Side-chain recognition between a nanobody and a MarR family regulator

The surface covered by the nanobody lay at the amino terminus of a MarR family winged helix-turn-helix transcriptional regulator from Phenylobacterium sp. It comprised the opening loop, the helix after it and part of a later helix, and mixed hydrophobic side chains with charged ones, chiefly arginines. All structures and binding outcomes here were computed, and none was measured in an assay.

Target sequence: MRARSSLLRALMEFHALHPGVTLHQVIAFLHVAEGEGQAVCDIAAATRFTQSTASRSLRANGPPDSDWAAMPALGLLEAYLAEWDGRSHQIFLSEKGRALCDVLDRIAGEARLLRPPGRRMSRAADAH

Starting nanobody: EVQLVESGGGLVQAGGSLRLSCVASGISIKYHILAWYRQPPGNERDWVATIGSIGTNYADSVKGRFTVSRDNAKNTLYLQMNSLEPEDTATYYCWDFNNLIWGQGTLVTVSS

In silico complex, binder last:
């Protein structure tokens, strides 16, 4: 049985959430997944996004009913005001975001290649 | 052996509702990306809806009228079709993106 590659399936999970999801939004989400509690400026520095792009990309992952969120408001991240200045948001995974991380980790753990080694030997017989 | 079997098709009057089922066997559909497609008579197969592990999306022509869902315990994909119109007449197929397999199809006919 031909199985889809891990990378393609992972990206299709984001697409199934919202067809208009952007690469900036995916990257911002994944950075938070690797280190929760970062501020927007930390994410901007890590991604090399501009401050405004990082802010917009993070807010696009926000809860649909939140004043912080921007469209499409995927619900994968939550923001809380920092205790030290009451202005800076610290960004965390939501429950939905953690569920997506579990799915993505499972997919990645299957380690299915984009170009499996056996494909070249059977290329002439495999029309697709 | 992996199979997808659609059911629930039939004849329905415009404005009516119908629920299609797609039962999978030989695999678990948990964590699979699944979709519904439809083939109107004499036309190509068109995408209808996709369901991933935590999200869904729909073709513009069915958005707001159709709802895709799954029941992992029953290993079944569903398509709830409301406010049906004659242009929804087609053979409906389920598709498993992860295994690259189609179901056999179930015919839906919407009369005016």

Numbering ran sequentially along each chain, without an antibody scheme. At the start, the binder's CDR1 lay against target Met12, Glu13 and Arg106, its CDR2 bridged the helices, and its CDR3 covered the target's first residues. Each step edited the parent, the best design up to that point.

The first step, p.Ser53Asn + p.Asn57Lys, gave a far worse predicted binder. In the parent's CDR2, Ser53 had hydrogen-bonded to target Glu13 and touched Val103, while Asn57 rested on target Pro19. The variant could not be placed reliably. Either longer side chain may have fitted poorly, and the starting design remained the parent.

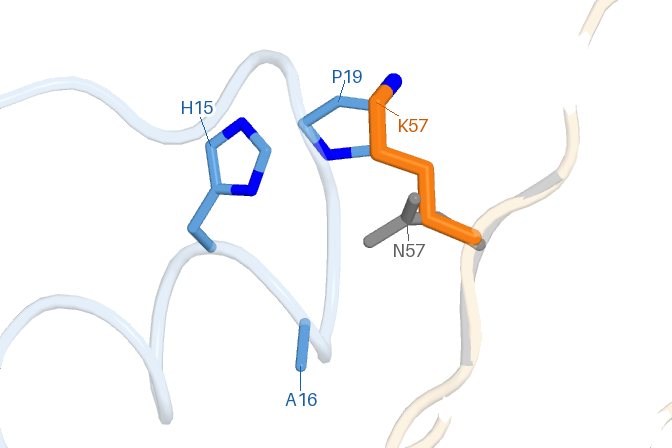
The p.Asn57Lys edit overlaid on the parent's pose near target His15, Ala16 and Pro19, with the old side chain gray, the new one orange and target residues blue. In every panel, a dashed line is a polar contact in that particular model; some don't hold up in repeat predictions, and the text doesn't count them.

The p.Ile54Lys + p.Phe97Met + p.Leu100Ala variant, modelled with the target, was seemingly a much weaker binder. Ile54 in CDR2 had nestled among target Leu17, Lys96 and Leu100. In CDR3, Phe97 had covered target Arg4, Leu8 and Met12, and the binder's own Leu100 had touched Arg4. No dependable complex emerged, plausibly because a charge entered a greasy patch while other nonpolar surface was removed.

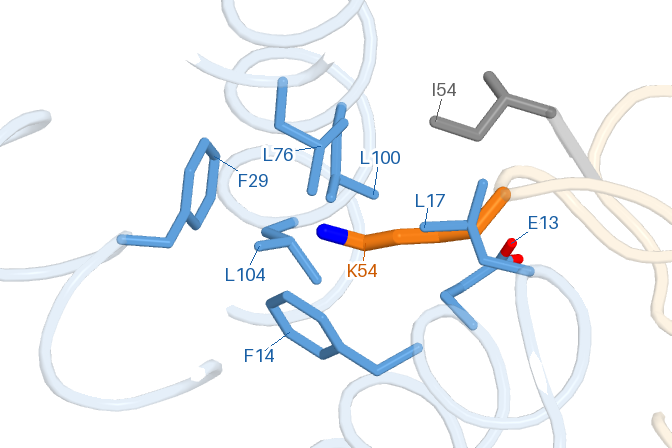
The p.Ile54Lys edit on the parent's pose, among target Phe14, Leu17 and Leu100.

When p.Gly52Arg + p.Asn98Gly was introduced, binding was predicted to weaken greatly. Gly52 in CDR2 had only grazed target Glu13 and Ala16, as Asn98 in CDR3 had grazed target Arg2, Arg4 and Arg9. The variant's position was uncertain. Arginine may have been too large so near the helix, and glycine may have loosened CDR3.

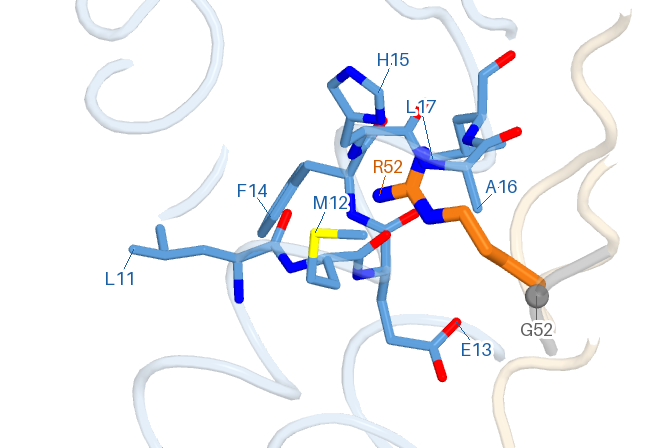
The p.Gly52Arg edit on the parent's pose, beside target Met12, Glu13 and Ala16.

The next step, p.Phe97Tyr + p.Leu100Tyr, brought essentially no change in predicted binding. Tyr97 kept the old ring's contacts, Tyr100 reached target Met1, and both hydrogen-bonded to target Arg4, Tyr97 through its backbone. Binder Asn98 also paired with the Arg4 backbone, but binder Tyr31 lost its hydrogen bond to target Arg106. Gains and losses perhaps cancelled, and the parent was kept.

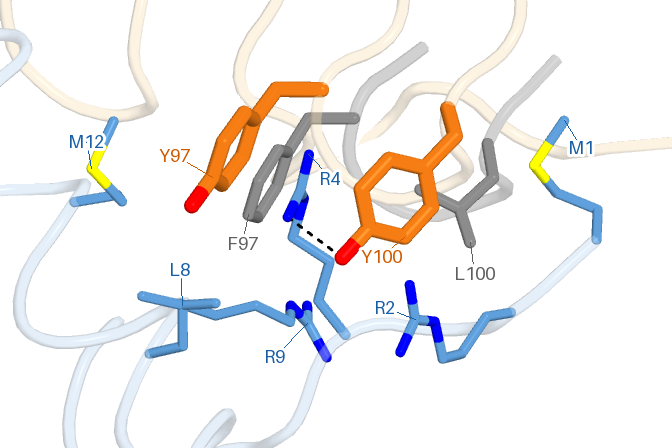
The p.Phe97Tyr + p.Leu100Tyr edits near target Met1, Arg4, Leu8 and Met12.

Modelled in complex, p.Tyr31Pro + p.Ile54Leu + p.Gly55Asp appeared to bind far more weakly. Tyr31 in CDR1 had leaned on and hydrogen-bonded to target Arg106, Ile54 had occupied the hydrophobic patch, and Gly55 had skimmed target Ala16 and Leu17. No trustworthy arrangement was found. Proline could not supply tyrosine's hydroxyl, and aspartate placed a charge beside nonpolar groups, so either might have contributed.

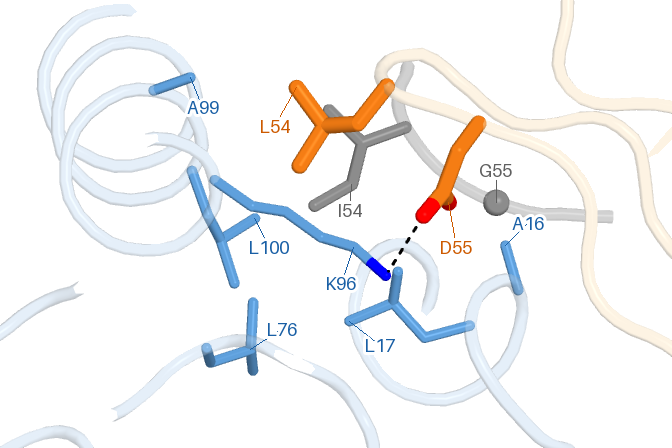
The p.Ile54Leu + p.Gly55Asp edits near target Ala16, Leu17 and Leu100.

With p.Thr50Ser + p.Thr56Met + p.Asn98Ser introduced, binding was expected to fall sharply. In CDR2, Thr50 had rested on target Ala16, and Thr56 had brushed Ala16 and Leu17. Asn98 had lain loosely by the target's arginines. The variant found no settled position, and these modest contacts did not explain so large a loss.

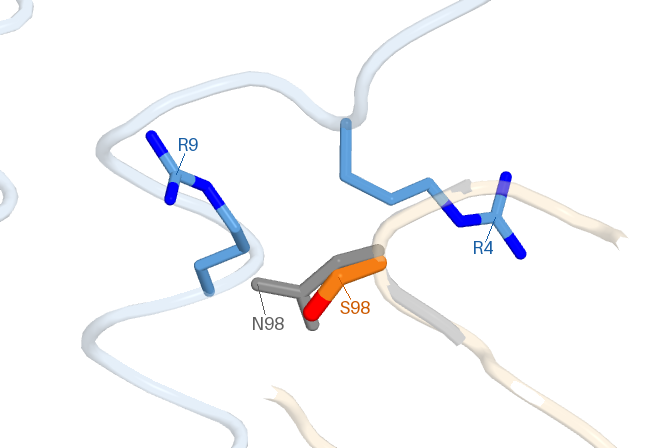
The p.Asn98Ser edit on the parent's pose, near target Arg4 and Arg9.

The pair p.Gly52Tyr + p.Asn99Tyr made a far worse binder in the prediction. It put a large ring where Gly52 had approached the target helix, and another in CDR3, where Asn99 had touched target Met1. The complex could not be modelled with confidence. Crowding at binder position 52 was again plausible, though not isolated.

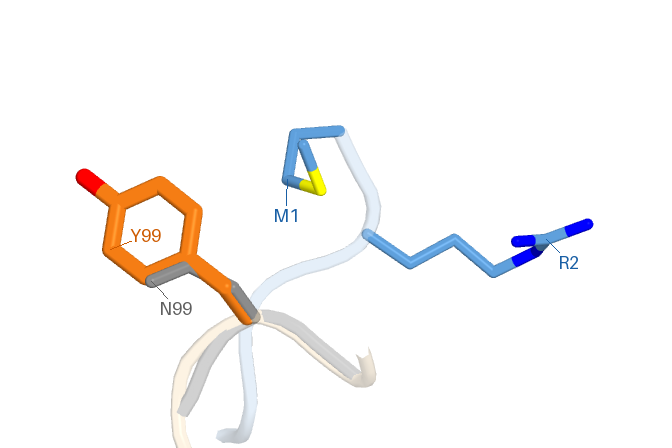
The p.Asn99Tyr edit on the parent's pose, beside target Met1 and Arg2.

The modelled p.Ile33Leu + p.Ile54Leu + p.Leu100Pro variant was seemingly a weaker binder. In CDR1, Leu33 kept target Met12 but exchanged Glu13 for Ala16. Leu54 met target Ala99 and Leu100 while losing Leu17 and Lys96, and Pro100 still touched target Arg4. Binder Asn98 gained contact with target Arg9, but the Tyr31 hydrogen bond and Asn99 contact disappeared. Leucine's different branching may have suited the hydrophobic patch less well.

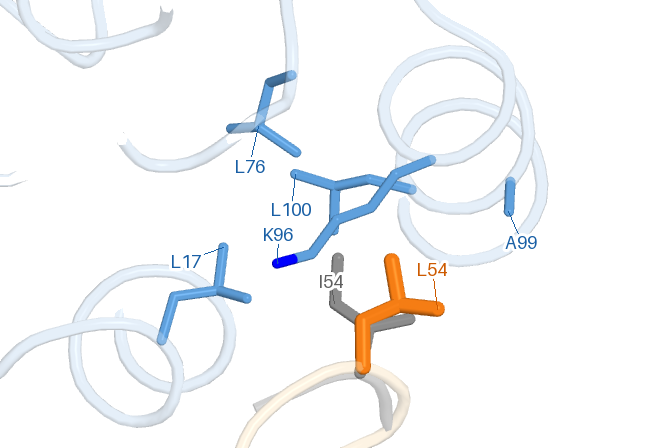
The p.Ile54Leu edit among target Leu17, Lys96, Ala99 and Leu100.

When p.Phe97Tyr + p.Asn98Ile was introduced, binding was predicted to weaken. Tyr97 retained only target Met12, Ile98 settled against target Arg4, and binder Ile101 left target Met1. Since Tyr97 had kept its contacts in the earlier variant, the neighbouring isoleucine may have disturbed it, while offering no polar partner to the arginines.

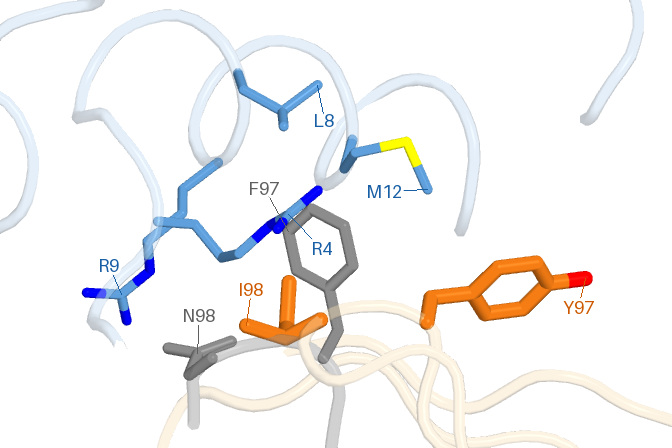
The p.Phe97Tyr + p.Asn98Ile edits near target Arg4, Leu8, Arg9 and Met12.

The step p.Tyr31His + p.Asn98Asp gave a better predicted binder. His31 stayed against target Arg106 without tyrosine's hydrogen bond, and binder Ile101 lost target Met1. Asp98, however, turned a glancing approach into a salt bridge with target Arg9. Charge complementarity was the likeliest explanation, although the edits were not tested separately. Both entered the new parent.

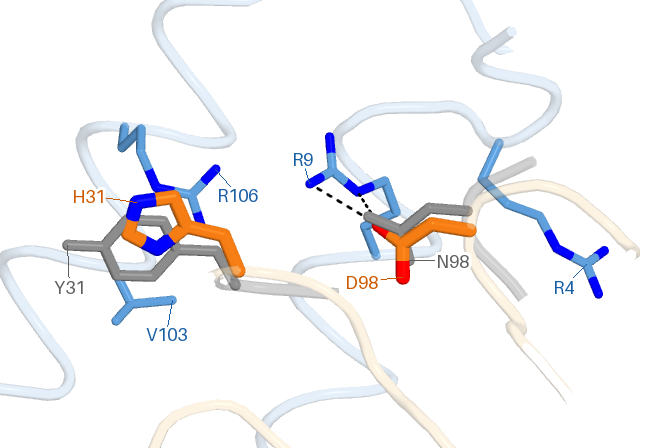
The p.Tyr31His + p.Asn98Asp edits near target Arg9 and Arg106.

The p.Ile33Leu + p.Gly52Thr + p.Leu100Ser variant seemed, as modelled, about equal to this parent. Leu33 again traded target Glu13 for Ala16, Thr52 hydrogen-bonded to Glu13, and Ser100 hydrogen-bonded to target Arg4. Binder His31, Phe97 and Asp98 added contacts with target Arg9, but Ser53 lost its hold on Glu13 and Val103. Position 52 thus accepted a small side chain, apparently at its neighbour's expense. The edits were not retained.

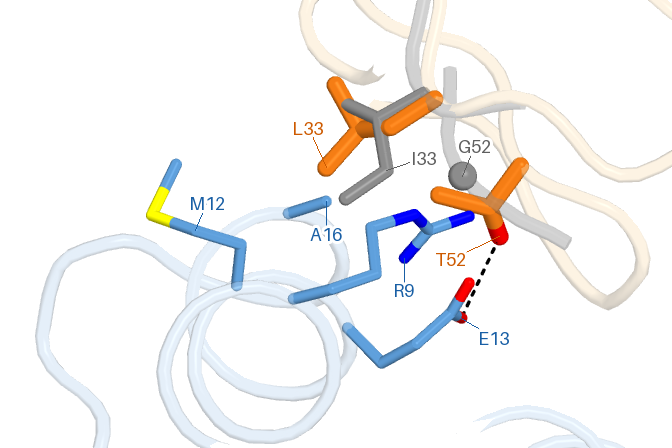
The p.Ile33Leu + p.Gly52Thr edits near target Met12, Glu13 and Ala16.

With p.Ser53His + p.Asn57Leu introduced, binding was expected to weaken. His53 kept the backbone hydrogen bond to target Glu13 and the Val103 contact, but lost serine's side-chain bond. Leu57 spread over target His15, His18 and Pro19. Binder Thr56 and Asp98 gained backbone bonds to target Ala16 and Arg4 respectively, while Thr50 left Ala16. The contacts did not clearly explain the decline.

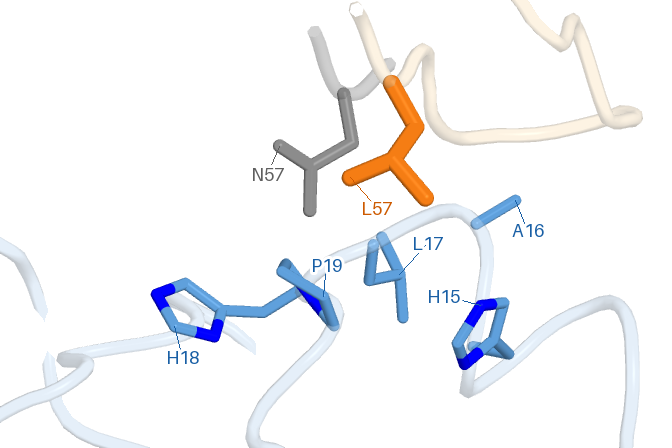
The p.Asn57Leu edit beside target His15, His18 and Pro19.

The combination p.His32Asp + p.Ile33Met + p.Ser53Val produced a better predicted binder. In CDR1, His32 had made no lasting contact, whereas Asp32 formed a salt bridge with target Arg2. The longer Met33 added target Arg9 to Met12 and Glu13. Val53 gave up serine's side-chain hydrogen bond but kept the backbone one, lying against target Glu13 and Val103. Binder His31 and Phe97 also engaged Arg9, and Thr56 paired with the target Ala16 backbone as Thr50 withdrew. Charge pairing and closer packing may both have helped, and all three edits were carried forward.

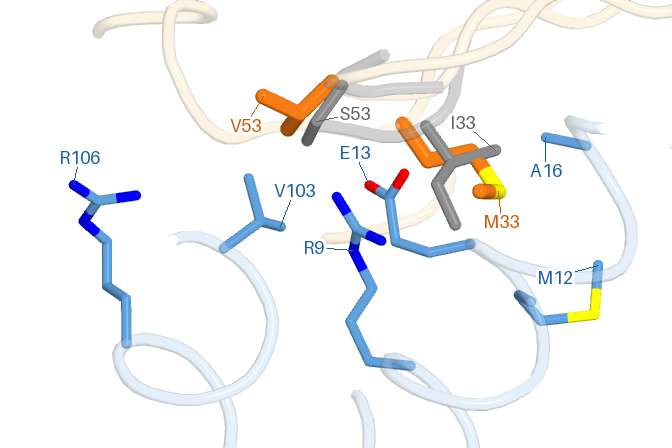
The p.Ser53Val + p.Ile33Met edits near target Arg9, Met12, Glu13 and Val103.

In the model, p.Ile54Glu + p.Gly55Phe + p.Phe97Ile was seemingly a much weaker binder. The parent's Ile54 had touched target Leu17, Lys96, Ala99, Leu100 and Val103, with Gly55 close by, and Phe97 had spanned target Arg4, Leu8, Arg9 and Met12. No credible complex was obtained. A buried charge, added bulk and a missing aromatic ring were all possible causes.

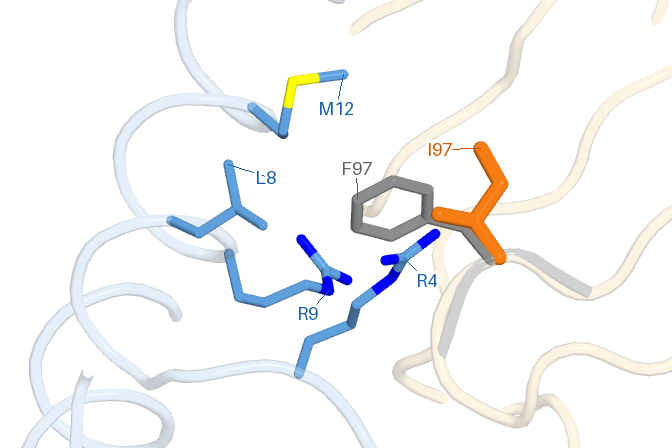
The p.Phe97Ile edit on the parent's pose, among target Arg4, Leu8, Arg9 and Met12.

When p.Val53Ala + p.Gly55Arg was introduced, binding was predicted to weaken greatly. The nanobody adopted a different pose. Ala53 lay on target Ala70 instead of Glu13 and Val103, while Arg55, replacing the glycine near target Ala16 and Leu17, met Asp65 and Ser66 and formed a salt bridge with Asp67. The original site may not have accommodated arginine, and the new charge pair evidently did not compensate.

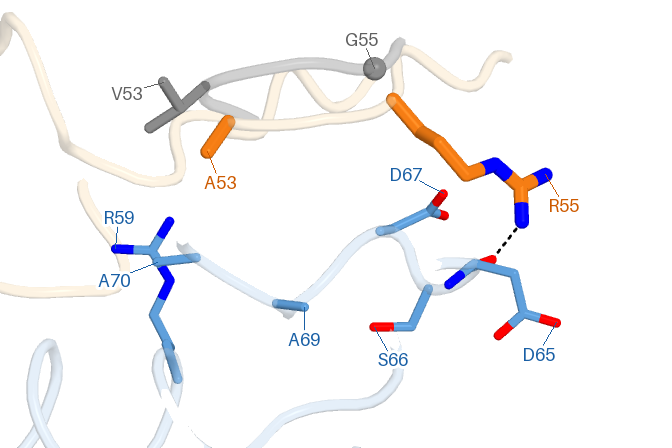
The p.Val53Ala + p.Gly55Arg edits near target Asp65, Asp67 and Ala70, with the parent overlaid on the variant's pose.

The step p.Thr56Lys + p.Phe97Tyr gave a better predicted binder. Lys56 preserved the backbone pairing with target Ala16. Tyr97 kept the backbone bond to target Arg4 and contact with Arg4 and Met12, but lost Leu8 and Arg9. Binder Leu100 left Arg4, while Asn57 gained hydrogen bonds to the backbone of target His15 and Ala16. Those bonds might explain the gain, which could not be assigned to either edit alone. Both were retained.

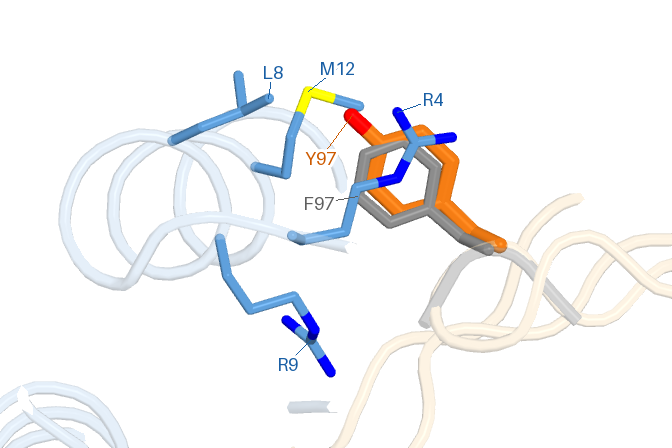
The p.Phe97Tyr edit near target Arg4, Leu8, Arg9 and Met12.

This variant was the best design overall, with a confidently modelled interface and far better predicted binding than the start. It carried p.Tyr31His + p.His32Asp + p.Ile33Met + p.Ser53Val + p.Thr56Lys + p.Phe97Tyr + p.Asn98Asp.

Final nanobody: EVQLVESGGGLVQAGGSLRLSCVASGISIKHDMLAWYRQPPGNERDWVATIGVIGKNYADSVKGRFTVSRDNAKNTLYLQMNSLEPEDTATYYCWDYDNLIWGQGTLVTVSS

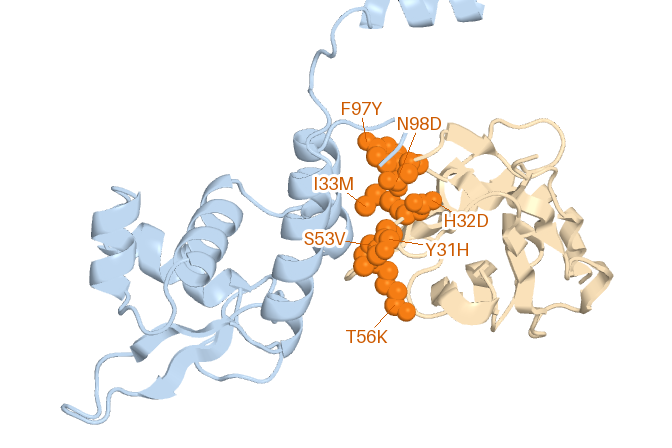
The whole final complex, with the target pale blue, the binder pale orange and side chains differing from the start as orange spheres.

The predictions favored a binder that paired the target's arginines with acidic groups and covered its helices with well-fitted nonpolar ones. Binder positions 32 and 98 took aspartate, facing target Arg2 and Arg9, and histidine at 31 met Arg106. Methionine at 33 and an aromatic ring at 97 covered target Met12. Valine at 53 and isoleucine at 54 lay against the later helix around target Val103, with their backbones bonded to Glu13. Lysine at 56 and asparagine at 57 secured the target backbone around Ala16.

Because edits always came in groups, the cautions were likewise inferences. The predictions disfavored large residues at binder position 52, replacement of Ile54 (especially by a charge), any tested substitute for Gly55 or Asn57, and loss of the ring at 97. They favored keeping a compact CDR2 against the helices and placing negative charge within reach of the amino-terminal arginines.